Nanobody design against a Sphingomonadaceae zinc-ribbon domain-containing protein

The target is a zinc-ribbon domain-containing protein from Sphingomonadaceae.

Target sequence: MSWSVRFKDLSDFGRYDANLMAFCWCGHKGVLDAHKVGRWFYCFRWNTTFEMLGMHLRCSRCGNHPKRWGPTPFPPDRPEWMASEQNWARLVRRLRG

Starting nanobody, numbered sequentially along the chain: DVQLVESGGGSVQAGGSLRLSCAASGRISSFDAMAWFRQAPGKEREFVVAISISDGSTSYADSVKGRFTISVDNAKDTVYLQMNSLKPEDTAVYYCAAQQIDFRRYIYTRYWGLGTQVTVSS

The two are predicted to dock like this:
Amino acid sequence: MSWSVRFKDLSDFGRYDANLMAFCWCGHKGVLDAHKVGRWFYCFRWNTTFEMLGMHLRCSRCGNHPKRWGPTPFPPDRPEWMASEQNWARLVRRLRG
Amino acid sequence: DVQLVESGGGSVQAGGSLRLSCAASGRISSFDAMAWFRQAPGKEREFVVAISISDGSTSYADSVKGRFTISVDNAKDTVYLQMNSLKPEDTAVYYCAAQQIDFRRYIYTRYWGLGTQVTVSS
Repeated sequence: MSWSVRFKDLSDFGRYDANLMAFCWCGHKGVLDAHKVGRWFYCFRWNTTFEMLGMHLRCSRCGNHPKRWGPTPFPPDRPEWMASEQNWARLVRRLRG
Repeated sequence: DVQLVESGGGSVQAGGSLRLSCAASGRISSFDAMAWFRQAPGKEREFVVAISISDGSTSYADSVKGRFTISVDNAKDTVYLQMNSLKPEDTAVYYCAAQQIDFRRYIYTRYWGLGTQVTVSS
């Protein structure tokens, strides 16, 4: 019921029924659907360790990597950055160079 | 180590109101978020509302928007759920949850209360 864990990778979000909250330096924050994030990381073989998740995330407001991220009981927002596969494709292209 | 105790549940007729309380044994200012979930018999637990403790931002399930309001009393370390215009489909056990993040150690803790029954009869 109650739990306390060190999150190690993306699979922990599903294991503990949590979504991914990300906080930007500009003050913007958002809640990402952890299942969708996992699908993209898995498809592109990105490093899924918890500490490395921010490398593949960008703030839709300012373009920076998030300042921090973690689990949340909040449901996914309706942010435009979660709305389509195209937004994730743009992010992947940027990171690959 | 932290305990959450819900209270204020009971039986009301449709259209009535109830106010739920969730008292924490520790300081709620140490939490990143608090939330209410509910579970009707034979159904999965569902999200009702959450509030960010640091900035007060809230997110409500569509089924309760406009009828339910979450609020926080930091002095009493208590979170409230004001439930208005209650409907029979609001009948459920309501659970309080809190989340605490230790950013130094990357430890994430979720606390759950034991729940309080809300019954809305037509």

All structures and outcomes here are computed rather than measured, with each effect judged by comparing predicted interfaces.

1. With leucine in place of Arg110 in the binder's CDR3, the mutant comes out far behind the starting design in the prediction. Arg110 lies against target Trp3 and Pro73 and shares a backbone hydrogen bond with Trp3. The mutant cannot be placed reliably on the target, so it is only an inference that a shorter, uncharged side chain fits poorly here. The starting design remains the current lead.

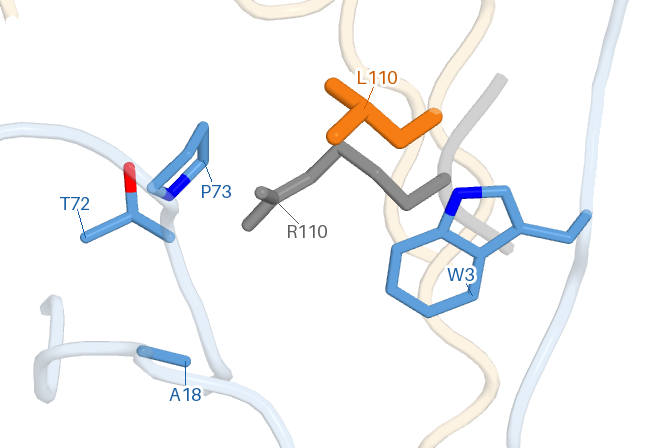
Leucine in place of Arg110 near target Trp3 and Pro73, with the old side chain gray, the new one orange and target residues blue. Throughout, dashed lines are the polar contacts of just the one model drawn; only those that persist from model to model count as bonds in the text.

2. Tyrosine in place of Arg105, tryptophan in place of Tyr108 and serine in place of Thr109 together put the mutant far behind the current lead. Binder Arg105 only grazes target Arg6, and Thr109 hydrogen-bonds to target Ser4, while Tyr108 nestles among target Trp3, Phe7, Phe50, Gly70 and Pro71. Tryptophan may be too bulky for that space, but no dependable pose emerges and no single change can be blamed.

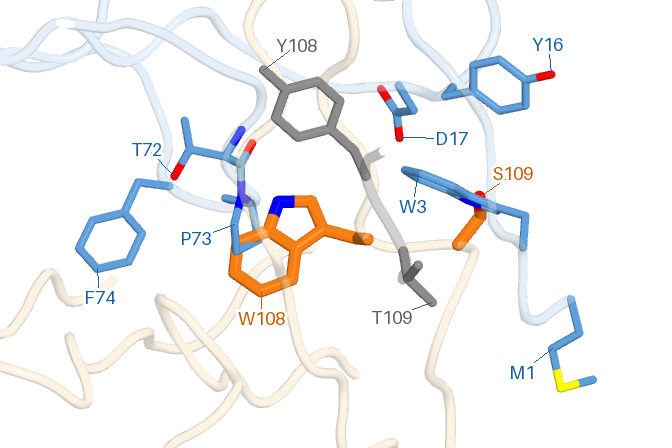
Tryptophan in place of Tyr108 and serine in place of Thr109, laid onto the earlier pose near target Trp3, Tyr16 and Pro73.

3. Phenylalanine in place of Tyr106, in CDR3, comes out level with the current lead and is not kept. Either ring rests on target Phe50 and Glu51, and the backbone hydrogen bond to target Phe7 persists, so the hydroxyl appears dispensable. Elsewhere, binder Tyr108 reaches target Ala18 and binder Phe37 leaves target Pro73.

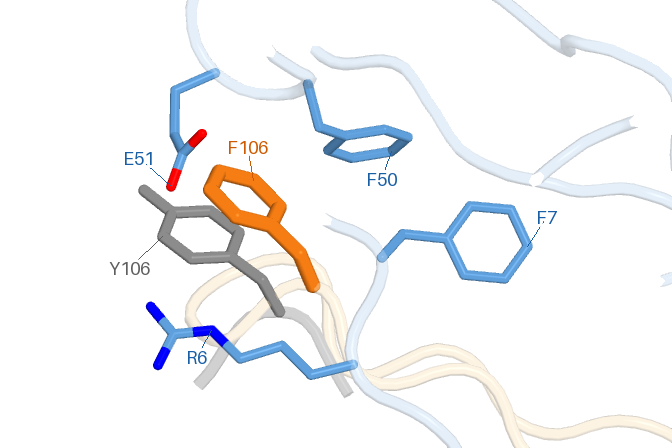
Phenylalanine in place of Tyr106, with target Phe7, Phe50 and Glu51.

4. Glycine in place of Ser59, in CDR2, leaves the prediction about the same. Serine touches target Phe74 and Pro75, whereas glycine, lacking a side chain, only brushes Phe74. Binder Phe37 again loses target Pro73. These contacts seem to contribute little, and the current lead stands.

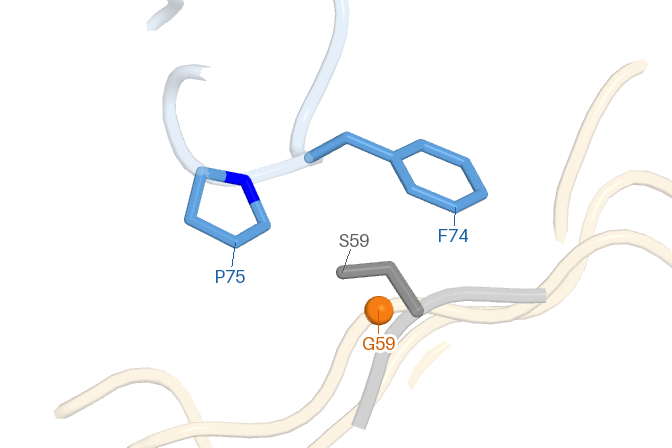
Glycine in place of Ser59, beside target Phe74 and Pro75.

5. A mutant with isoleucine in place of Ala33, asparagine in place of Gln99 and lysine in place of Arg105 comes out ahead in the prediction. In CDR1, the larger, nonpolar Ile33 reaches target Thr72 as well as Pro73. In CDR3, Asn99 stays against target Pro73 but lacks glutamine's hydrogen bond to the backbone of target Pro71, and the Lys105 backbone gains one to target Arg6. Binder Tyr108 picks up target Ala18, while framework Ala35 and Phe37 lose Pro73. Fuller nonpolar cover from isoleucine may help, though its effect is not isolated. All three changes pass into the current lead.

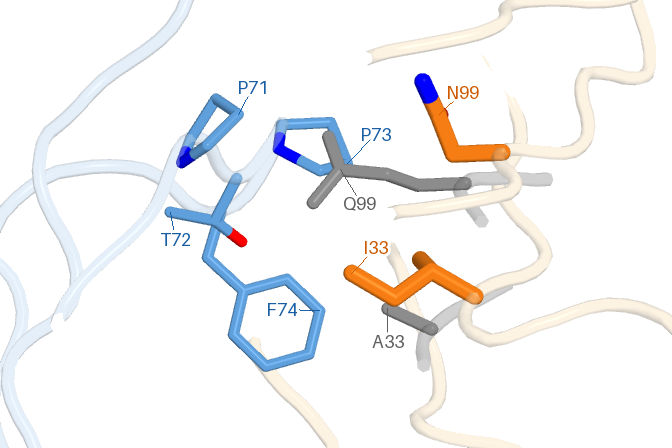
Isoleucine in place of Ala33 and asparagine in place of Gln99, along target Pro71 to Phe74.

6. Valine in place of Tyr108 falls far behind the current lead and is dropped. The tyrosine contacts target Trp3, Phe7, Ala18 and Pro71 while its backbone pairs with target Val5. The mutant's pose is too uncertain to read, but a small branched side chain probably cannot fill this largely nonpolar pocket.

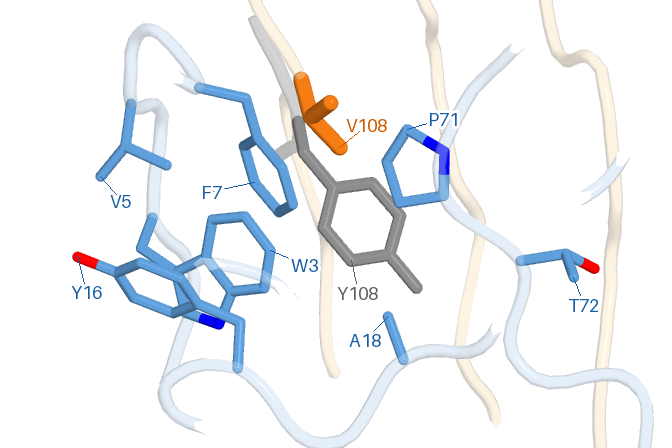
Valine in place of Tyr108, among target Trp3, Phe7, Ala18 and Pro71.

7. With isoleucine in place of Tyr111, at the end of CDR3, the mutant comes out neither ahead nor behind. Both residues merely skim target Ser2, which suggests that the ring does little for the interface. The current lead keeps its tyrosine.

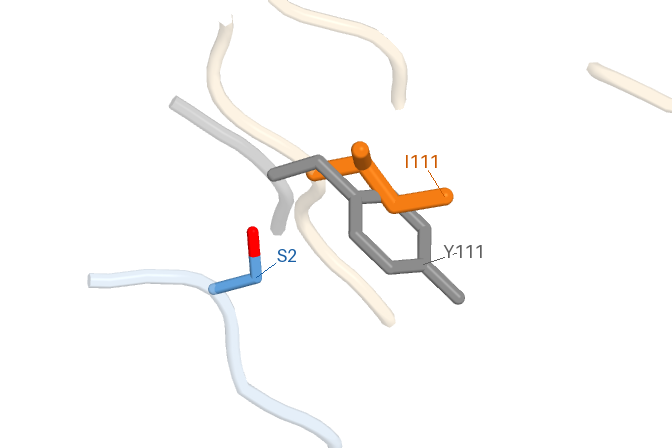
Isoleucine in place of Tyr111, next to target Ser2.

8. Tryptophan in place of Tyr106 moves ahead in the prediction and joins the current lead. It retains the contacts with target Phe50 and Glu51 and the backbone pairing with target Phe7. It also lies against target Trp69 and hydrogen-bonds to that residue's backbone, while binder Tyr108 gains target Thr72. The indole offers a broader face and an NH donor, which plausibly let it bridge to a part of the target that the smaller rings miss.

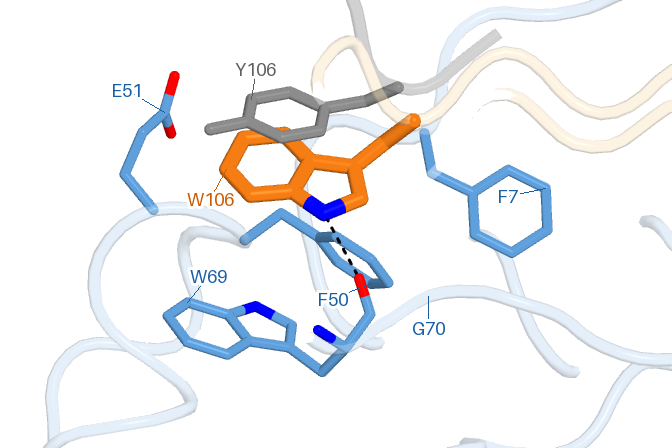
Tryptophan in place of Tyr106, with target Phe7, Phe50, Glu51 and Trp69.

9. Phenylalanine in place of Tyr108 comes out behind the current lead, so tyrosine stays. The ring still meets target Trp3, Phe7, Ala18, Pro71 and Pro73, and the backbone bond to target Val5 holds, but contact with target Tyr16 and Thr72 disappears. The hydroxyl seems to matter here, perhaps by extending the side chain's reach within the pocket.

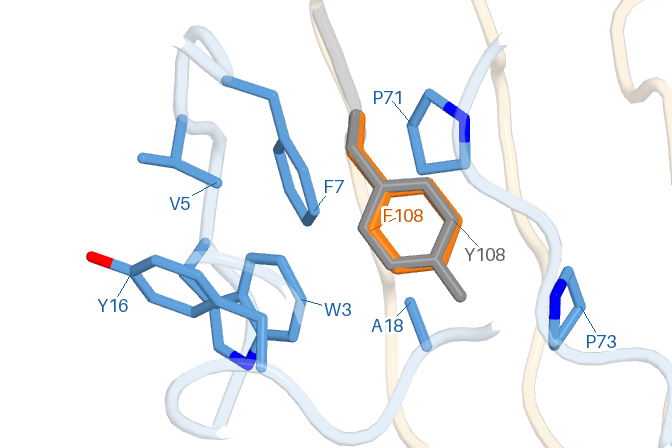
Phenylalanine in place of Tyr108, among target Trp3, Phe7, Tyr16 and Pro71.

10. Leucine in place of Trp106 puts the mutant behind in the prediction and is not carried forward. It keeps the backbone bond to target Phe7 and still touches target Phe50, but gives up Glu51 and Trp69, including the hydrogen bond to the latter. Binder Tyr108 also loses target Thr72. Nonpolar character alone apparently does not replace the indole's size and hydrogen bonding.

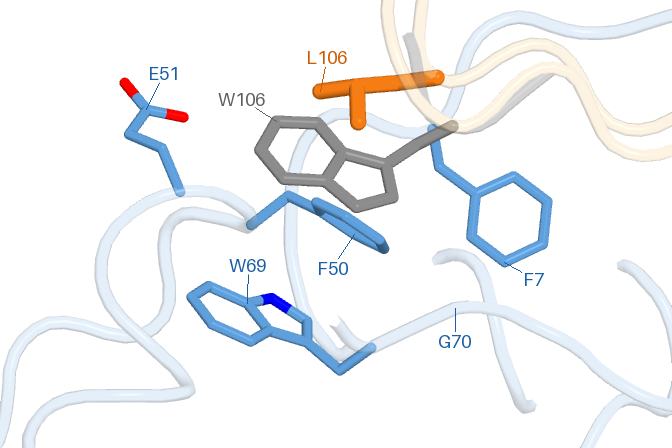
Leucine in place of Trp106, with target Phe50, Glu51 and Trp69.

11. With leucine in place of Tyr108, the mutant lands far behind the current lead and is set aside. The backbone still pairs with target Val5 and the side chain meets target Trp3, Phe7 and Pro71, but it no longer reaches Tyr16, Ala18, Thr72 or Pro73. The setback is larger than with phenylalanine, consistent with a pocket that prefers a long, flat aromatic side chain.

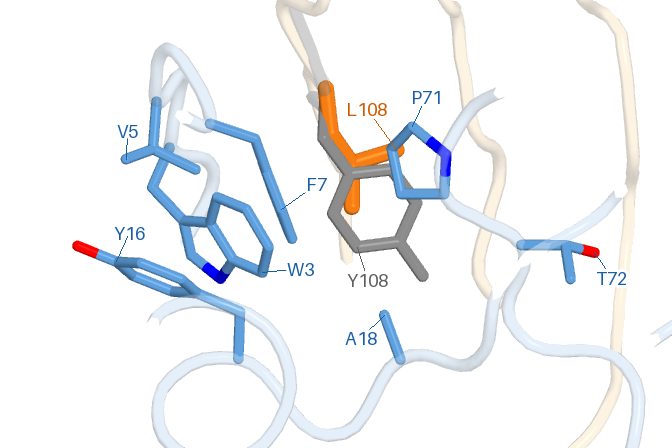
Leucine in place of Tyr108, among target Trp3, Phe7, Tyr16, Ala18 and Pro71.

12. Tryptophan in place of Ile33, glutamine in place of Ile101 and asparagine in place of Arg110 come out far behind as a set, and none is kept. In the current lead, Ile33 covers target Pro73 and Phe74, Ile101 touches target Pro71, and Arg110 lies along target Trp3. The mutant has no trustworthy pose. Crowding at position 33, added polarity at 101 or lost reach at 110 could each contribute.

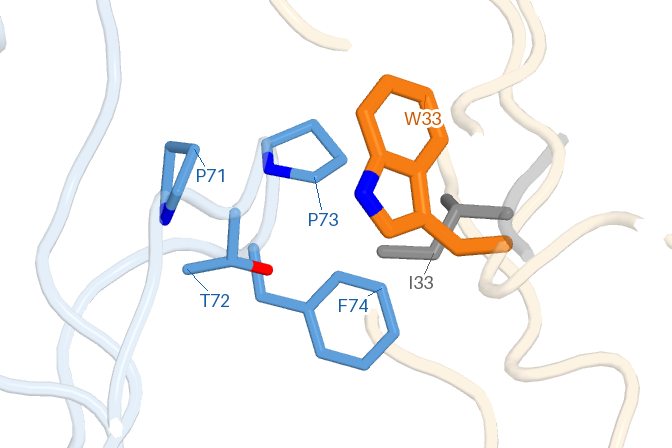
Tryptophan in place of Ile33, near target Pro71 to Phe74.

13. Glutamine in place of Ser57, in CDR2, makes no real difference to the prediction. In the current lead, serine is only just within reach of target Lys29 and Phe74. The longer glutamine hydrogen-bonds to the lysine and rests on the ring. A polar bond that competes with water may bring little net gain, and the change is not adopted.

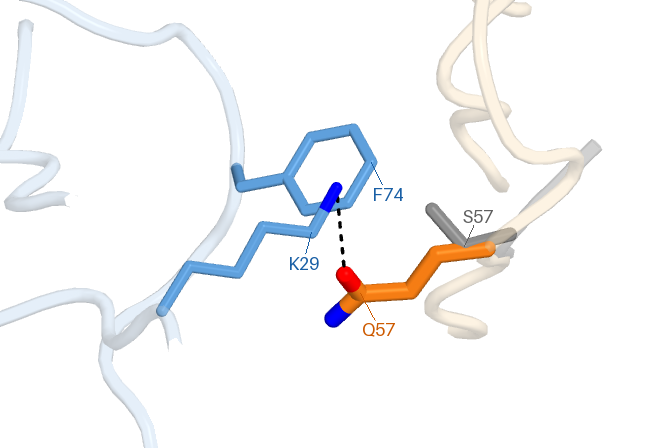
Glutamine in place of Ser57, with target Lys29 and Phe74.

14. Tyrosine in place of Phe103, in CDR3, runs even with the current lead. Both rings sit against target Phe23, Trp69 and Gly70, and tyrosine also touches target Arg68. This patch seems to tolerate a hydroxyl without rewarding it, so phenylalanine remains.

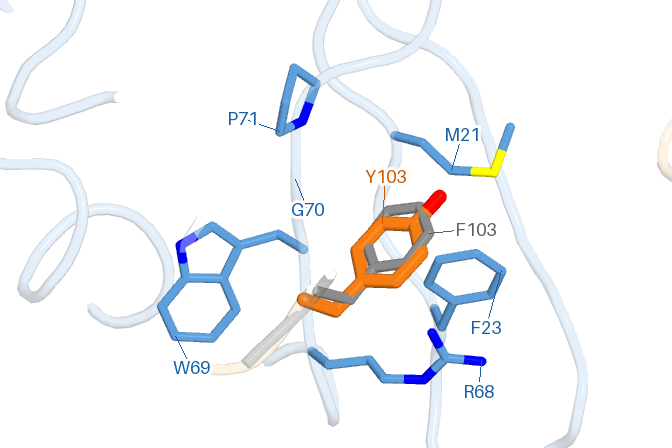
Tyrosine in place of Phe103, with target Phe23, Arg68, Trp69 and Gly70.

15. Combining arginine in place of Asn99, tyrosine in place of Trp106 and proline in place of Tyr108 leaves the mutant far behind, and the current lead is unchanged. No reliable pose is found. Proline removes the aromatic ring from the pocket and has no backbone NH, which could disrupt pairing with target Val5. However, tyrosine also undoes the earlier gain at position 106, and arginine puts a charge where asparagine meets target Pro73, so the causes cannot be separated.

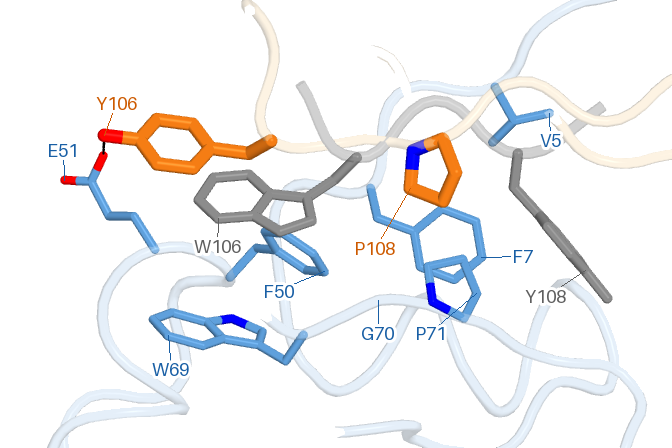
Tyrosine in place of Trp106 and proline in place of Tyr108, near target Val5, Phe7, Phe50 and Trp69.

16. Lysine in place of Arg110 comes out far behind in the prediction, and arginine is retained. Lysine preserves the positive charge, the contact with target Trp3 and the backbone bond to it. Binder Trp112 gains a backbone bond with target Met1, while binder Tyr108 loses target Thr72. These small shifts do not explain so large a drop. Arginine's flat guanidinium group may suit Trp3 in a way that neither lysine nor leucine can match.

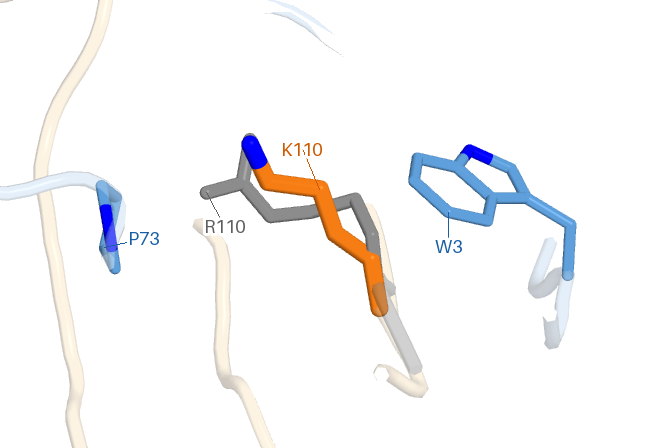
Lysine in place of Arg110, beside target Trp3 and Pro73.

17. With tyrosine in place of Asn99, the mutant comes out ahead and becomes the current lead. Both residues contact target Pro73. Elsewhere, binder Arg110 gains a hydrogen bond to the backbone of target Met1, the backbone of binder Trp112 gains one to target Ser2, and binder Tyr111 loses touch with Ser2. Aromatic rings often stack well on proline, which may explain the gain, although the new bonds could also contribute.

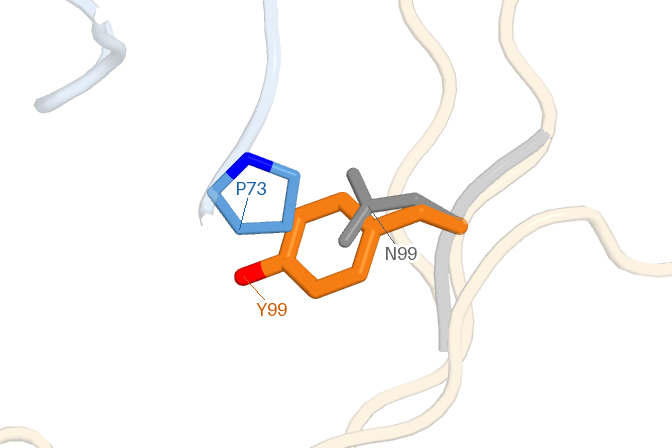
Tyrosine in place of Asn99, against target Pro73.

The best design overall carries isoleucine in place of Ala33, tyrosine in place of Gln99, lysine in place of Arg105 and tryptophan in place of Tyr106. It comes out far ahead of the starting design, and its interface is predicted with moderate confidence.

Final nanobody: DVQLVESGGGSVQAGGSLRLSCAASGRISSFDIMAWFRQAPGKEREFVVAISISDGSTSYADSVKGRFTISVDNAKDTVYLQMNSLKPEDTAVYYCAAYQIDFRKWIYTRYWGLGTQVTVSS

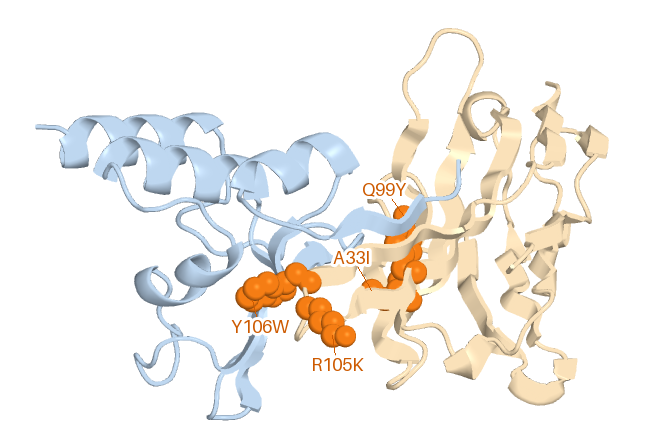
The final complex, with the target pale blue, the binder pale orange and side chains that differ from the start as orange spheres.

Against this target, the predictions favor a CDR3 whose backbone at positions 106, 108 and 110 pairs with target Phe7, Val5 and Trp3. Among the side chains tried, they prefer tryptophan at 106 to span target Phe50, Glu51 and Trp69, tyrosine at 108 to fill the pocket around target Trp3, Phe7, Tyr16 and Pro71, and arginine at 110 beside Trp3. Over target Pro73 they favor tyrosine at 99. Binder Ile33 and Lys105 are supported only as part of a combined change.

Predicted binding suffers with aliphatic residues or loss of the hydroxyl at 108, with leucine at 106, and with leucine or even lysine at 110. The changes tried at binder positions 57, 59, 103 and 111 make little difference, even where they add a modelled contact.